# Design review: a nanobody against a PilZ domain-containing protein from Cystobacterineae

Target sequence: MSSSSSQGRDKRVYPRIQVALTAHCRIGNRFIRDAVADLSEGGLYLRTREPAREGTAVRVALALPFADGPRYCTLVGSVARVDRDSRGLTKGLGVSFETIETEVPDREALKGFLAKAG

Starting nanobody (VHH): EVQLVESGGGLVQAGESLRLSCAASGSISSGDTMGWYRQPPGKQREGVAAIWGGVPIDYAESVKGRFAISKANAKNTVYLQMNSLRPEDTAVYYCKVITKRGDYWGQGTQVTVSS

This is the structural model for those sequences.
């Protein structure tokens, strides 16, 4: 069980890796396709201009590359952070995964991908 | 460079079923997202269902358990099976394809469900 630390310095329980993947998502009532900058067992960062509020439900479909071909998985989560440019427009979204609501095979695929890519 | 043609709309009674089809042509890859939006009378367009990689991404809460999205990859055609239709499902249904170059919309097909 990881512990919380002081503000801003150790907020993650899962290591993140840089990736070159595309996410196919539902965010609120819209479907989008945007690049993933990083990925972990606990979340991802989406490079998108899609407006969203923290707490908005997200469902993310990914094709995780494995040696024997891509493994499609769907991850359930919510918007944890909205990054904005100098004009206040969305430039990216941090998505936190909700592991209980993600199906076991999809969670295992994510774990397997991260173990190999890490 | 992507063209989308919807079909299968019409007038039905509550409780009946319809199947919408959307045939995509042009520069479509198997990795593109395809789906359905609807616009009820006097309301904003809302996402209904989407599919990618042969697997549904999600459904609107109001249609879960009643609608099913599927895709025939050989034909670049997406279907929306609409069962147990209700008057509140009345809308213009639009097919949408999301590619890395942009989003493409069909012309829409009217679905009217009478009580």
């Amino acid at each position: 069980m990881s512990s919380s630390s002081s503000q801003g310095r150790d907020k993650r329980v899962y290591p993140r890796i840089q990736v070159a993947l595309t996410a196919h998502c539902r965010i609120g009532n819209r479907f989008i396709r945007d690049a993933v900058a990083d990925l972990s067992e606990g979340g991802l960062y989406l490079r998108t201009r899609e407006p969203a509020r923290e707490g908005t439900a997200v469902r993310v479909a990914l094709a995780l590359p494995f040696a024997d071909g891509p493994r499609y998985c769907t991850l359930v989560g919510s918007v944890a952070r909205v990054d904005r440019d100098s004009r206040g427009l969305t430039k990216g979204l941090g998505v936190s995964f909700e592991t209980i609501e993600t199906e076991v095979p999809d969670r295992e695929a994510l774990k397997g991908f991260l173990a190999k890519a890490g | 460079e992507v063209q989308l043609v919807e079909s299968g709309g019409g007038l039905v009674q509550a409780g009946e079923s319809l199947r919408l089809s959307c045939a995509a042509s042009g520069s479509i890859s198997s990795g593109d997202t395809m789906g359905w939006y609807r616009q009820p009378p006097g309301k904003q367009r809302e996402g209904v269902a989407a599919i990618w990689g042969g697997v549904p991404i999600d459904y609107a809460e109001s249609v879960k358990g009643r609608f099913a999205i599927s895709k025939a990859n050989a034909k670049n055609t997406v279907y929306l099976q609409m069962n147990s239709l209700r008057p509140e499902d009345t809308a213009v249904y639009y097919c949408k394809v999301i590619t890395k170059r942009g989003d493409y919309w069909g012309q829409g097909t009217q679905v009217t469900v009478s009580s």

The site lay mainly on the target's strands, where His24, Phe31, Ala61 and Tyr72 offered packing surfaces among the positively charged Arg26, Arg33 and Arg59. The nanobody met it with all three CDR loops and part of its framework. Residues are numbered sequentially along each chain, not by an antibody scheme.

All structures and outcomes here were computed from a structural model and remain unverified by measurement. Each variant was compared with its parent, the best design up to that point.

## 1. Positions 57, 59 and 98

Changing isoleucine 57 to valine, tyrosine 59 to histidine and isoleucine 98 to tyrosine rendered the nanobody a less potent binder in the prediction. In the parent, Ile57 lay against the target's His24 and Ala61, the Tyr59 backbone hydrogen-bonded to its Arg26, and Ile98 rested on its Phe31 and Arg33. The variant could not be placed reliably, and no single substitution could be blamed.

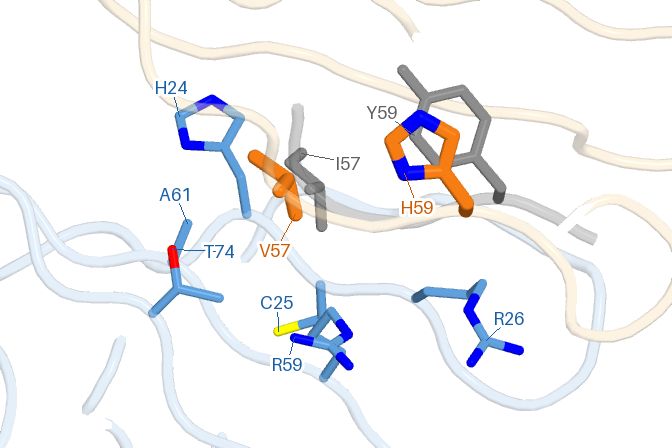
Isoleucine 57 to valine and tyrosine 59 to histidine near target His24, Arg26 and Ala61, with old side chains gray, new ones orange and target residues blue. Dashes in these pictures mark polar contacts in a single prediction; only those that persist from model to model count as bonds in the text.

## 2. Positions 32, 99 and 100

If tested, the combination of aspartate 32 to tyrosine, threonine 99 to isoleucine and lysine 100 to serine was expected to come out behind the parent. Asp32 in CDR1 had no stable partner, while in CDR3 Thr99 grazed the target's Arg33 and Lys100 lay against it. Serine may have been too short to keep that packing, but no dependable complex emerged to show it.

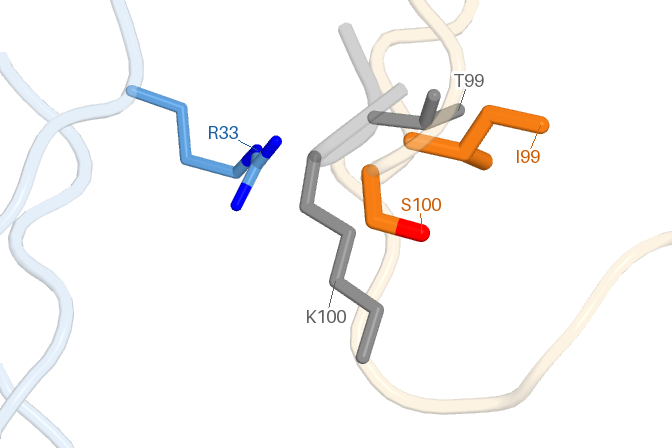
Lysine 100 to serine and threonine 99 to isoleucine beside target Arg33.

## 3. Position 58

The aspartate 58 to glutamate variant was predicted to lose affinity. Asp58 in CDR2 had formed salt bridges with the target's Arg26 and Arg59. Glutamate kept the charge and added only a methylene group, yet the binding arrangement became uncertain. This suggested that the reach of the carboxylate mattered as well as its charge.

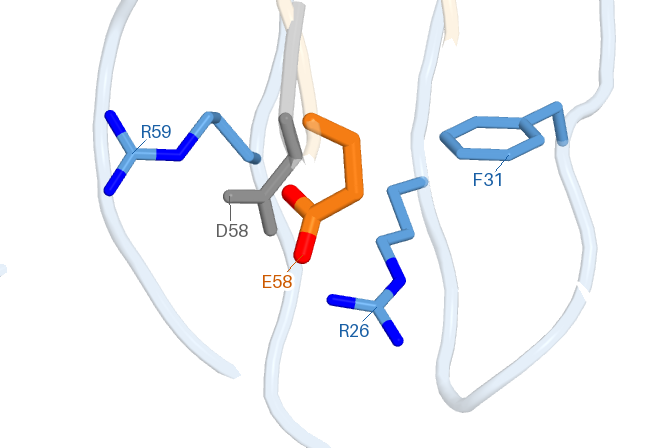
Aspartate 58 to glutamate, overlaid on the parent's pose, with target Arg26, Phe31 and Arg59.

## 4. Position 33

Threonine 33 to arginine was worth a look because it impaired modelled binding. Thr33 in CDR1 had hydrogen-bonded to the target's His24, and the variant had no convincing fit. A long, positive side chain probably suited neither this close polar contact nor the arginine-rich surface around it.

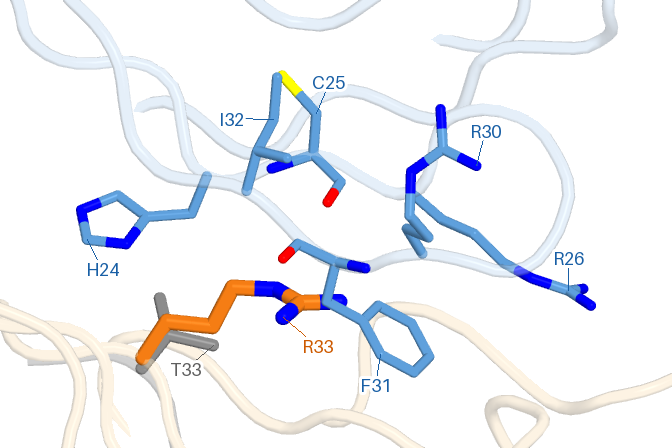
Threonine 33 to arginine, overlaid on the parent's pose, with target His24, Arg26 and Phe31.

## 5. Position 52

Tryptophan 52 to phenylalanine left the predicted hold on the target tighter. This CDR2 residue gave up its hydrogen bond to the target's His24 but still packed against His24, Ala61, Leu62, Ala63 and Tyr72. The bond was apparently dispensable, and the smaller ring may have fitted this largely nonpolar patch more comfortably. The variant became the parent.

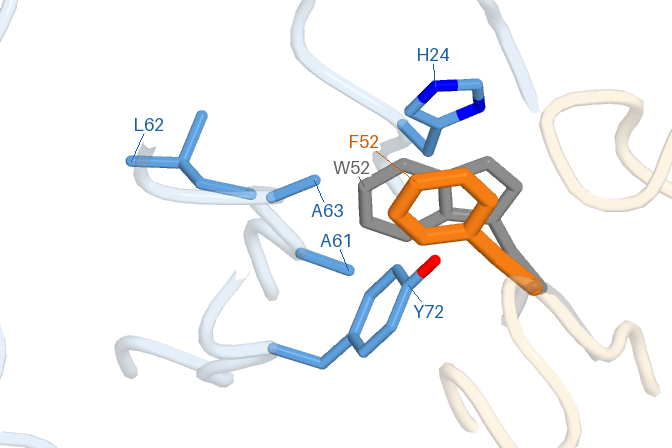
Tryptophan 52 to phenylalanine among target His24, Ala61, Leu62, Ala63 and Tyr72.

## 6. Position 53

Glycine 53 to proline rendered the nanobody far less potent in computed binding. Gly53, next to the new Phe52, had only brushed the target's Tyr72, and with proline no trustworthy placement was found. Proline restricts the backbone much more than glycine does, so CDR2, with its other residues unchanged, may have been unable to adopt its binding shape.

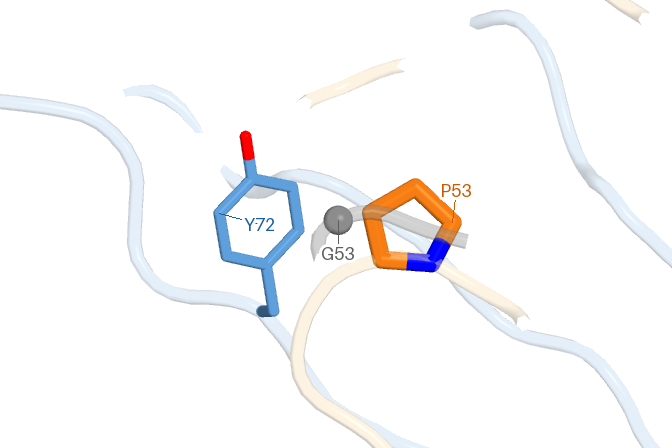
Glycine 53 to proline near target Tyr72.

## 7. Position 59

In a test, tyrosine 59 to phenylalanine was expected to finish level with the parent. This CDR2 residue hydrogen-bonded to the target's Arg26 through its backbone both before and after, which probably explained why removing the side-chain hydroxyl mattered little. Tyr59 was retained.

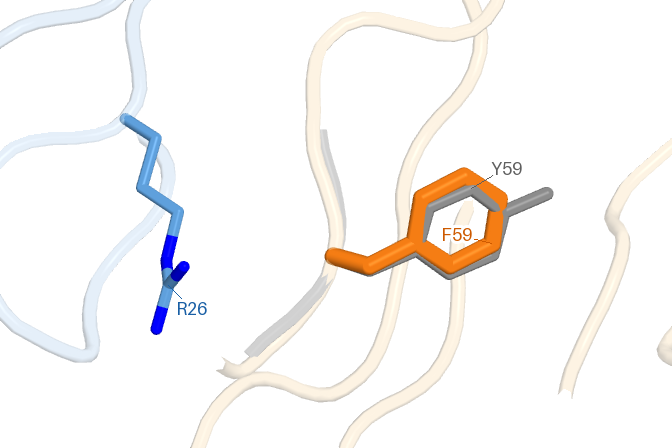
Tyrosine 59 to phenylalanine beside target Arg26.

## 8. Position 54

The glycine 54 to valine variant was predicted to keep roughly the parent's affinity. Neither residue made lasting contact with the target. This part of CDR2 seemed to have room for a branched side chain but nothing for it to grip, and Gly54 stayed.

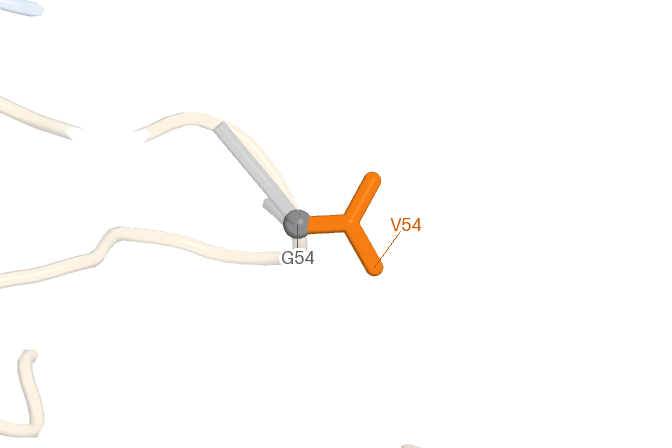
Glycine 54 to valine, with no target residue near enough to draw.

## 9. Position 31

Glycine 31 to aspartate merited attention because it greatly improved predicted binding. Gly31 in CDR1 had only skimmed the target's His24 and Arg33. Aspartate formed a salt bridge with that arginine and hydrogen-bonded to the target's Thr22 and His24, while its backbone bonded to His24 and Arg33. A short acidic side chain appeared well matched to this polar, positively charged patch. The variant, carrying Asp31 and Phe52, became the parent.

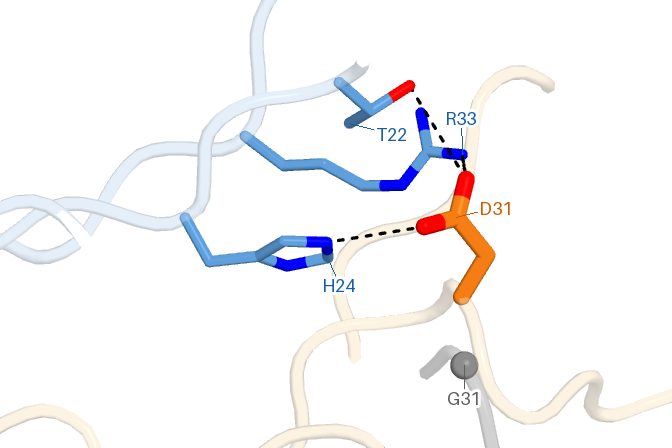
Glycine 31 to aspartate with target Thr22, His24 and Arg33.

## 10. Position 53

Glycine 53 to proline, now alongside Asp31, left the modelled hold far looser. Proline touched the target's Tyr72 as faintly as glycine had, and the losses appeared elsewhere. The binder's Phe52 came away from target Leu62 and Ala63, and its Asp31 lost the hydrogen bond to target Thr22. A constrained backbone may have displaced these neighbours.

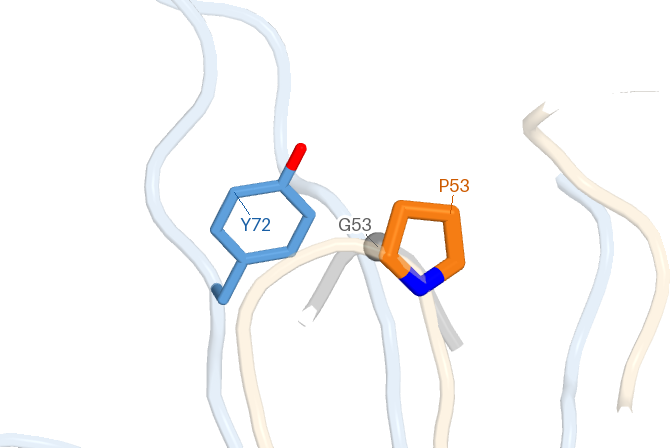
Glycine 53 to proline beside target Tyr72.

## 11. Positions 50, 59 and 100

Together, alanine 50 to valine, tyrosine 59 to tryptophan and lysine 100 to glutamate made the nanobody a far less potent binder in the model. Ala50 had sat against the target's Phe31, the Tyr59 backbone had bonded to its Arg26, and Lys100 by now only grazed its Arg33. No reliable complex was obtained. Crowding by the larger CDR2 residues was plausible but could not be separated from the charge reversal in CDR3.

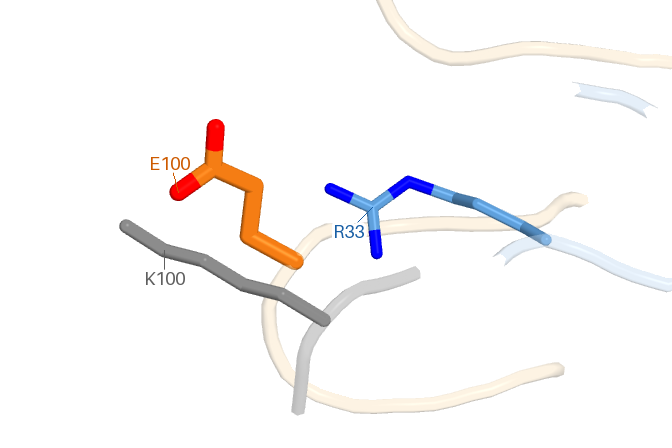
Lysine 100 to glutamate near target Arg33.

## 12. Position 98

If tested, isoleucine 98 to leucine was expected to come out about even with the parent. Either isomer let CDR3 pack against the target's Ile32 and Arg33, suggesting some tolerance of shape among similar hydrophobic residues. The binder's Asp31 lost its backbone bond to target His24, and its Val55 left target Tyr72, at no evident net cost. Ile98 was kept.

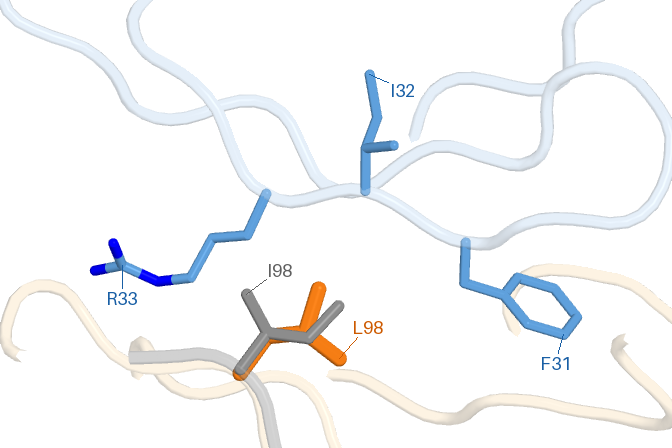
Isoleucine 98 to leucine with target Phe31, Ile32 and Arg33.

## 13. Positions 32, 54 and 101

The variant with aspartate 32 to leucine, glycine 54 to asparagine and arginine 101 to alanine was predicted to lose a great deal of affinity. These positions touched the target faintly or not at all, before and after. However, the binder's Asp31 lost side-chain hydrogen bonds to target Thr22 and His24, and its Ile57 parted from target Ala61. The damage therefore looked indirect, perhaps through altered loop shapes, and could not be assigned to one substitution.

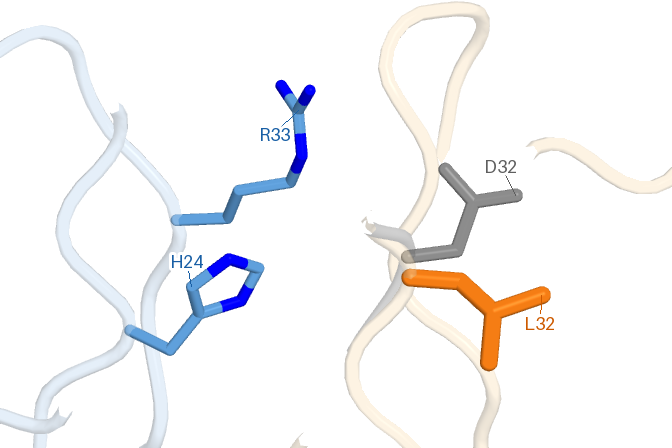
Aspartate 32 to leucine near target His24 and Arg33.

## 14. Position 58

Aspartate 58 to phenylalanine was worth examining because it severely impaired computed binding. The ring lay against the target's Arg26 and Phe31, but the salt bridges to Arg26 and Arg59 were gone. The binder's Asp31 also lost its hydrogen bonds to target Thr22 and His24. New packing of binder Thr33 and Lys96 against target Phe31 apparently could not replace the lost charge pairing and polar contacts.

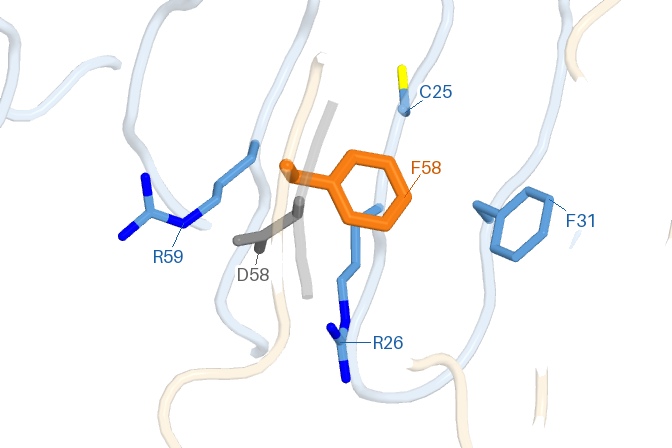
Aspartate 58 to phenylalanine with target Arg26, Phe31 and Arg59.

## 15. Positions 59, 98 and 99

Tyrosine 59 to aspartate, isoleucine 98 to alanine and threonine 99 to glutamine left the predicted hold much looser. Position 59 lost its backbone bond to the target's Arg26, Ala98 could not maintain the packing against target Ile32 and Arg33, and position 99 remained marginal. The binder's Ile57 and Asp58 gained contacts around target Arg26, but its Asp31 lost the salt bridge and side-chain hydrogen bonds. Removing bulk from CDR3 may have shifted the interface, although that substitution was never isolated.

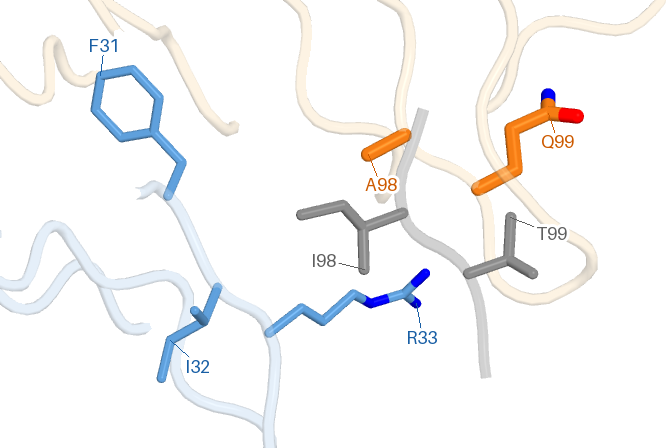
Isoleucine 98 to alanine and threonine 99 to glutamine with target Phe31, Ile32 and Arg33.

## 16. Positions 53, 55 and 57

If tested, glycine 53 to proline with valine 55 to glycine and isoleucine 57 to leucine was expected to come out ahead of the parent. Pro53 now rested on the target's His24. Gly55 gave up valine's contact with target Tyr72, and Leu57 merely brushed target Arg59, whereas isoleucine had covered His24, Cys25 and Ala61.

Elsewhere, the binder's Phe52 reached target Cys25, its Glu46 met target Asn29, and its Gly47 backbone bonded to target Arg26. Asp31 lost side-chain bonds to the target's Thr22 and His24 and a backbone bond to its Arg33. Since proline alone had fared badly, the accompanying substitutions probably let CDR2 accommodate it, perhaps through flexibility at Gly55. All three were carried forward.

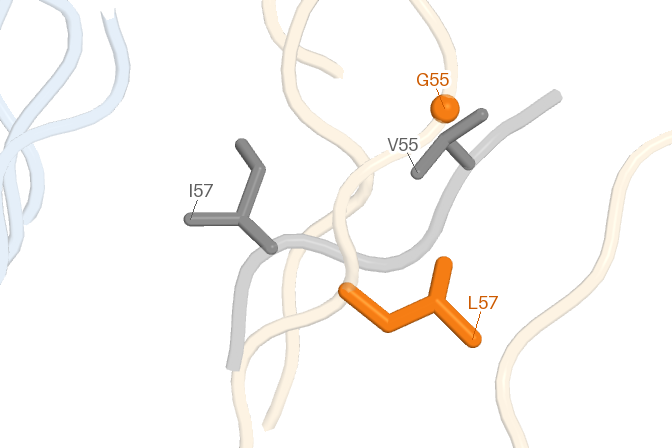
Isoleucine 57 to leucine and valine 55 to glycine, with the old binder overlaid on the new pose and no target residue near enough to draw.

## 17. Position 33

The threonine 33 to isoleucine variant was predicted to lose affinity sharply. Thr33 had still hydrogen-bonded to the target's His24, and its replacement left no credible binding arrangement. Isoleucine is branched like threonine but is larger and lacks the hydroxyl. Taken with the arginine variant, this pointed to a need for a small polar residue here.

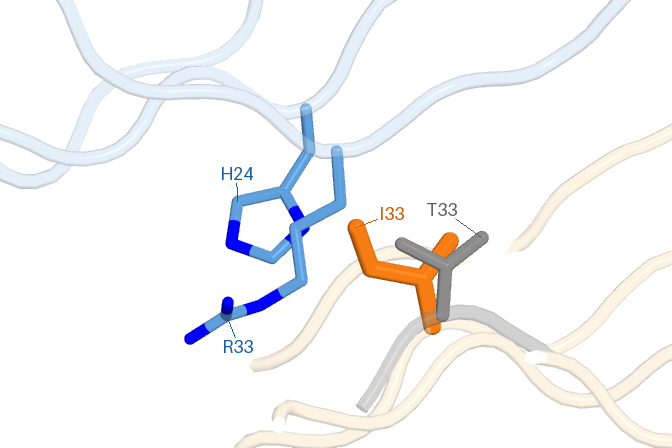
Threonine 33 to isoleucine, overlaid on the parent's pose, with target His24 and Arg33.

## The resulting design and what the target favored

Variant 16 was the best overall, with a confidently modelled interface and far better predicted binding than the starting nanobody. It carried Asp31, Phe52, Pro53, Gly55 and Leu57.

Final sequence: EVQLVESGGGLVQAGESLRLSCAASGSISSDDTMGWYRQPPGKQREGVAAIFPGGPLDYAESVKGRFAISKANAKNTVYLQMNSLRPEDTAVYYCKVITKRGDYWGQGTQVTVSS

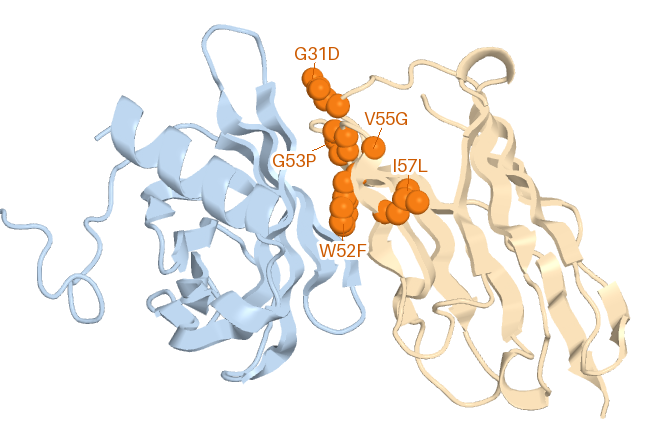
The whole final complex, with the target pale blue, the binder pale orange and side chains that differ from the start as orange spheres.

The predictions favored compact hydrophobic packing flanked by short polar and acidic side chains. On the binder, that meant phenylalanine at 52 against target His24, Cys25, Phe31 and Ala61, and isoleucine or leucine at 98 against target Arg33. Ala50 and framework Tyr37 also met target Phe31, while the Gly47 backbone bonded to target Arg26 and Asn29. Threonine was preferred at 33 for target His24, and aspartate at 58 for target Arg26 and Arg59. Aspartate at 31 brought the largest predicted gain, although it was no longer among the main contacts in the final complex.

The predictions disfavored larger residues at 33, a longer acid or an aromatic ring at 58, and proline at 53 without the accompanying CDR2 changes. Valine at 54 and phenylalanine at 59 were tolerated without benefit. Changing several peripheral loop residues at once could still be costly, so the predictions favored judging each substitution by its effect on neighbouring contacts as well as its own.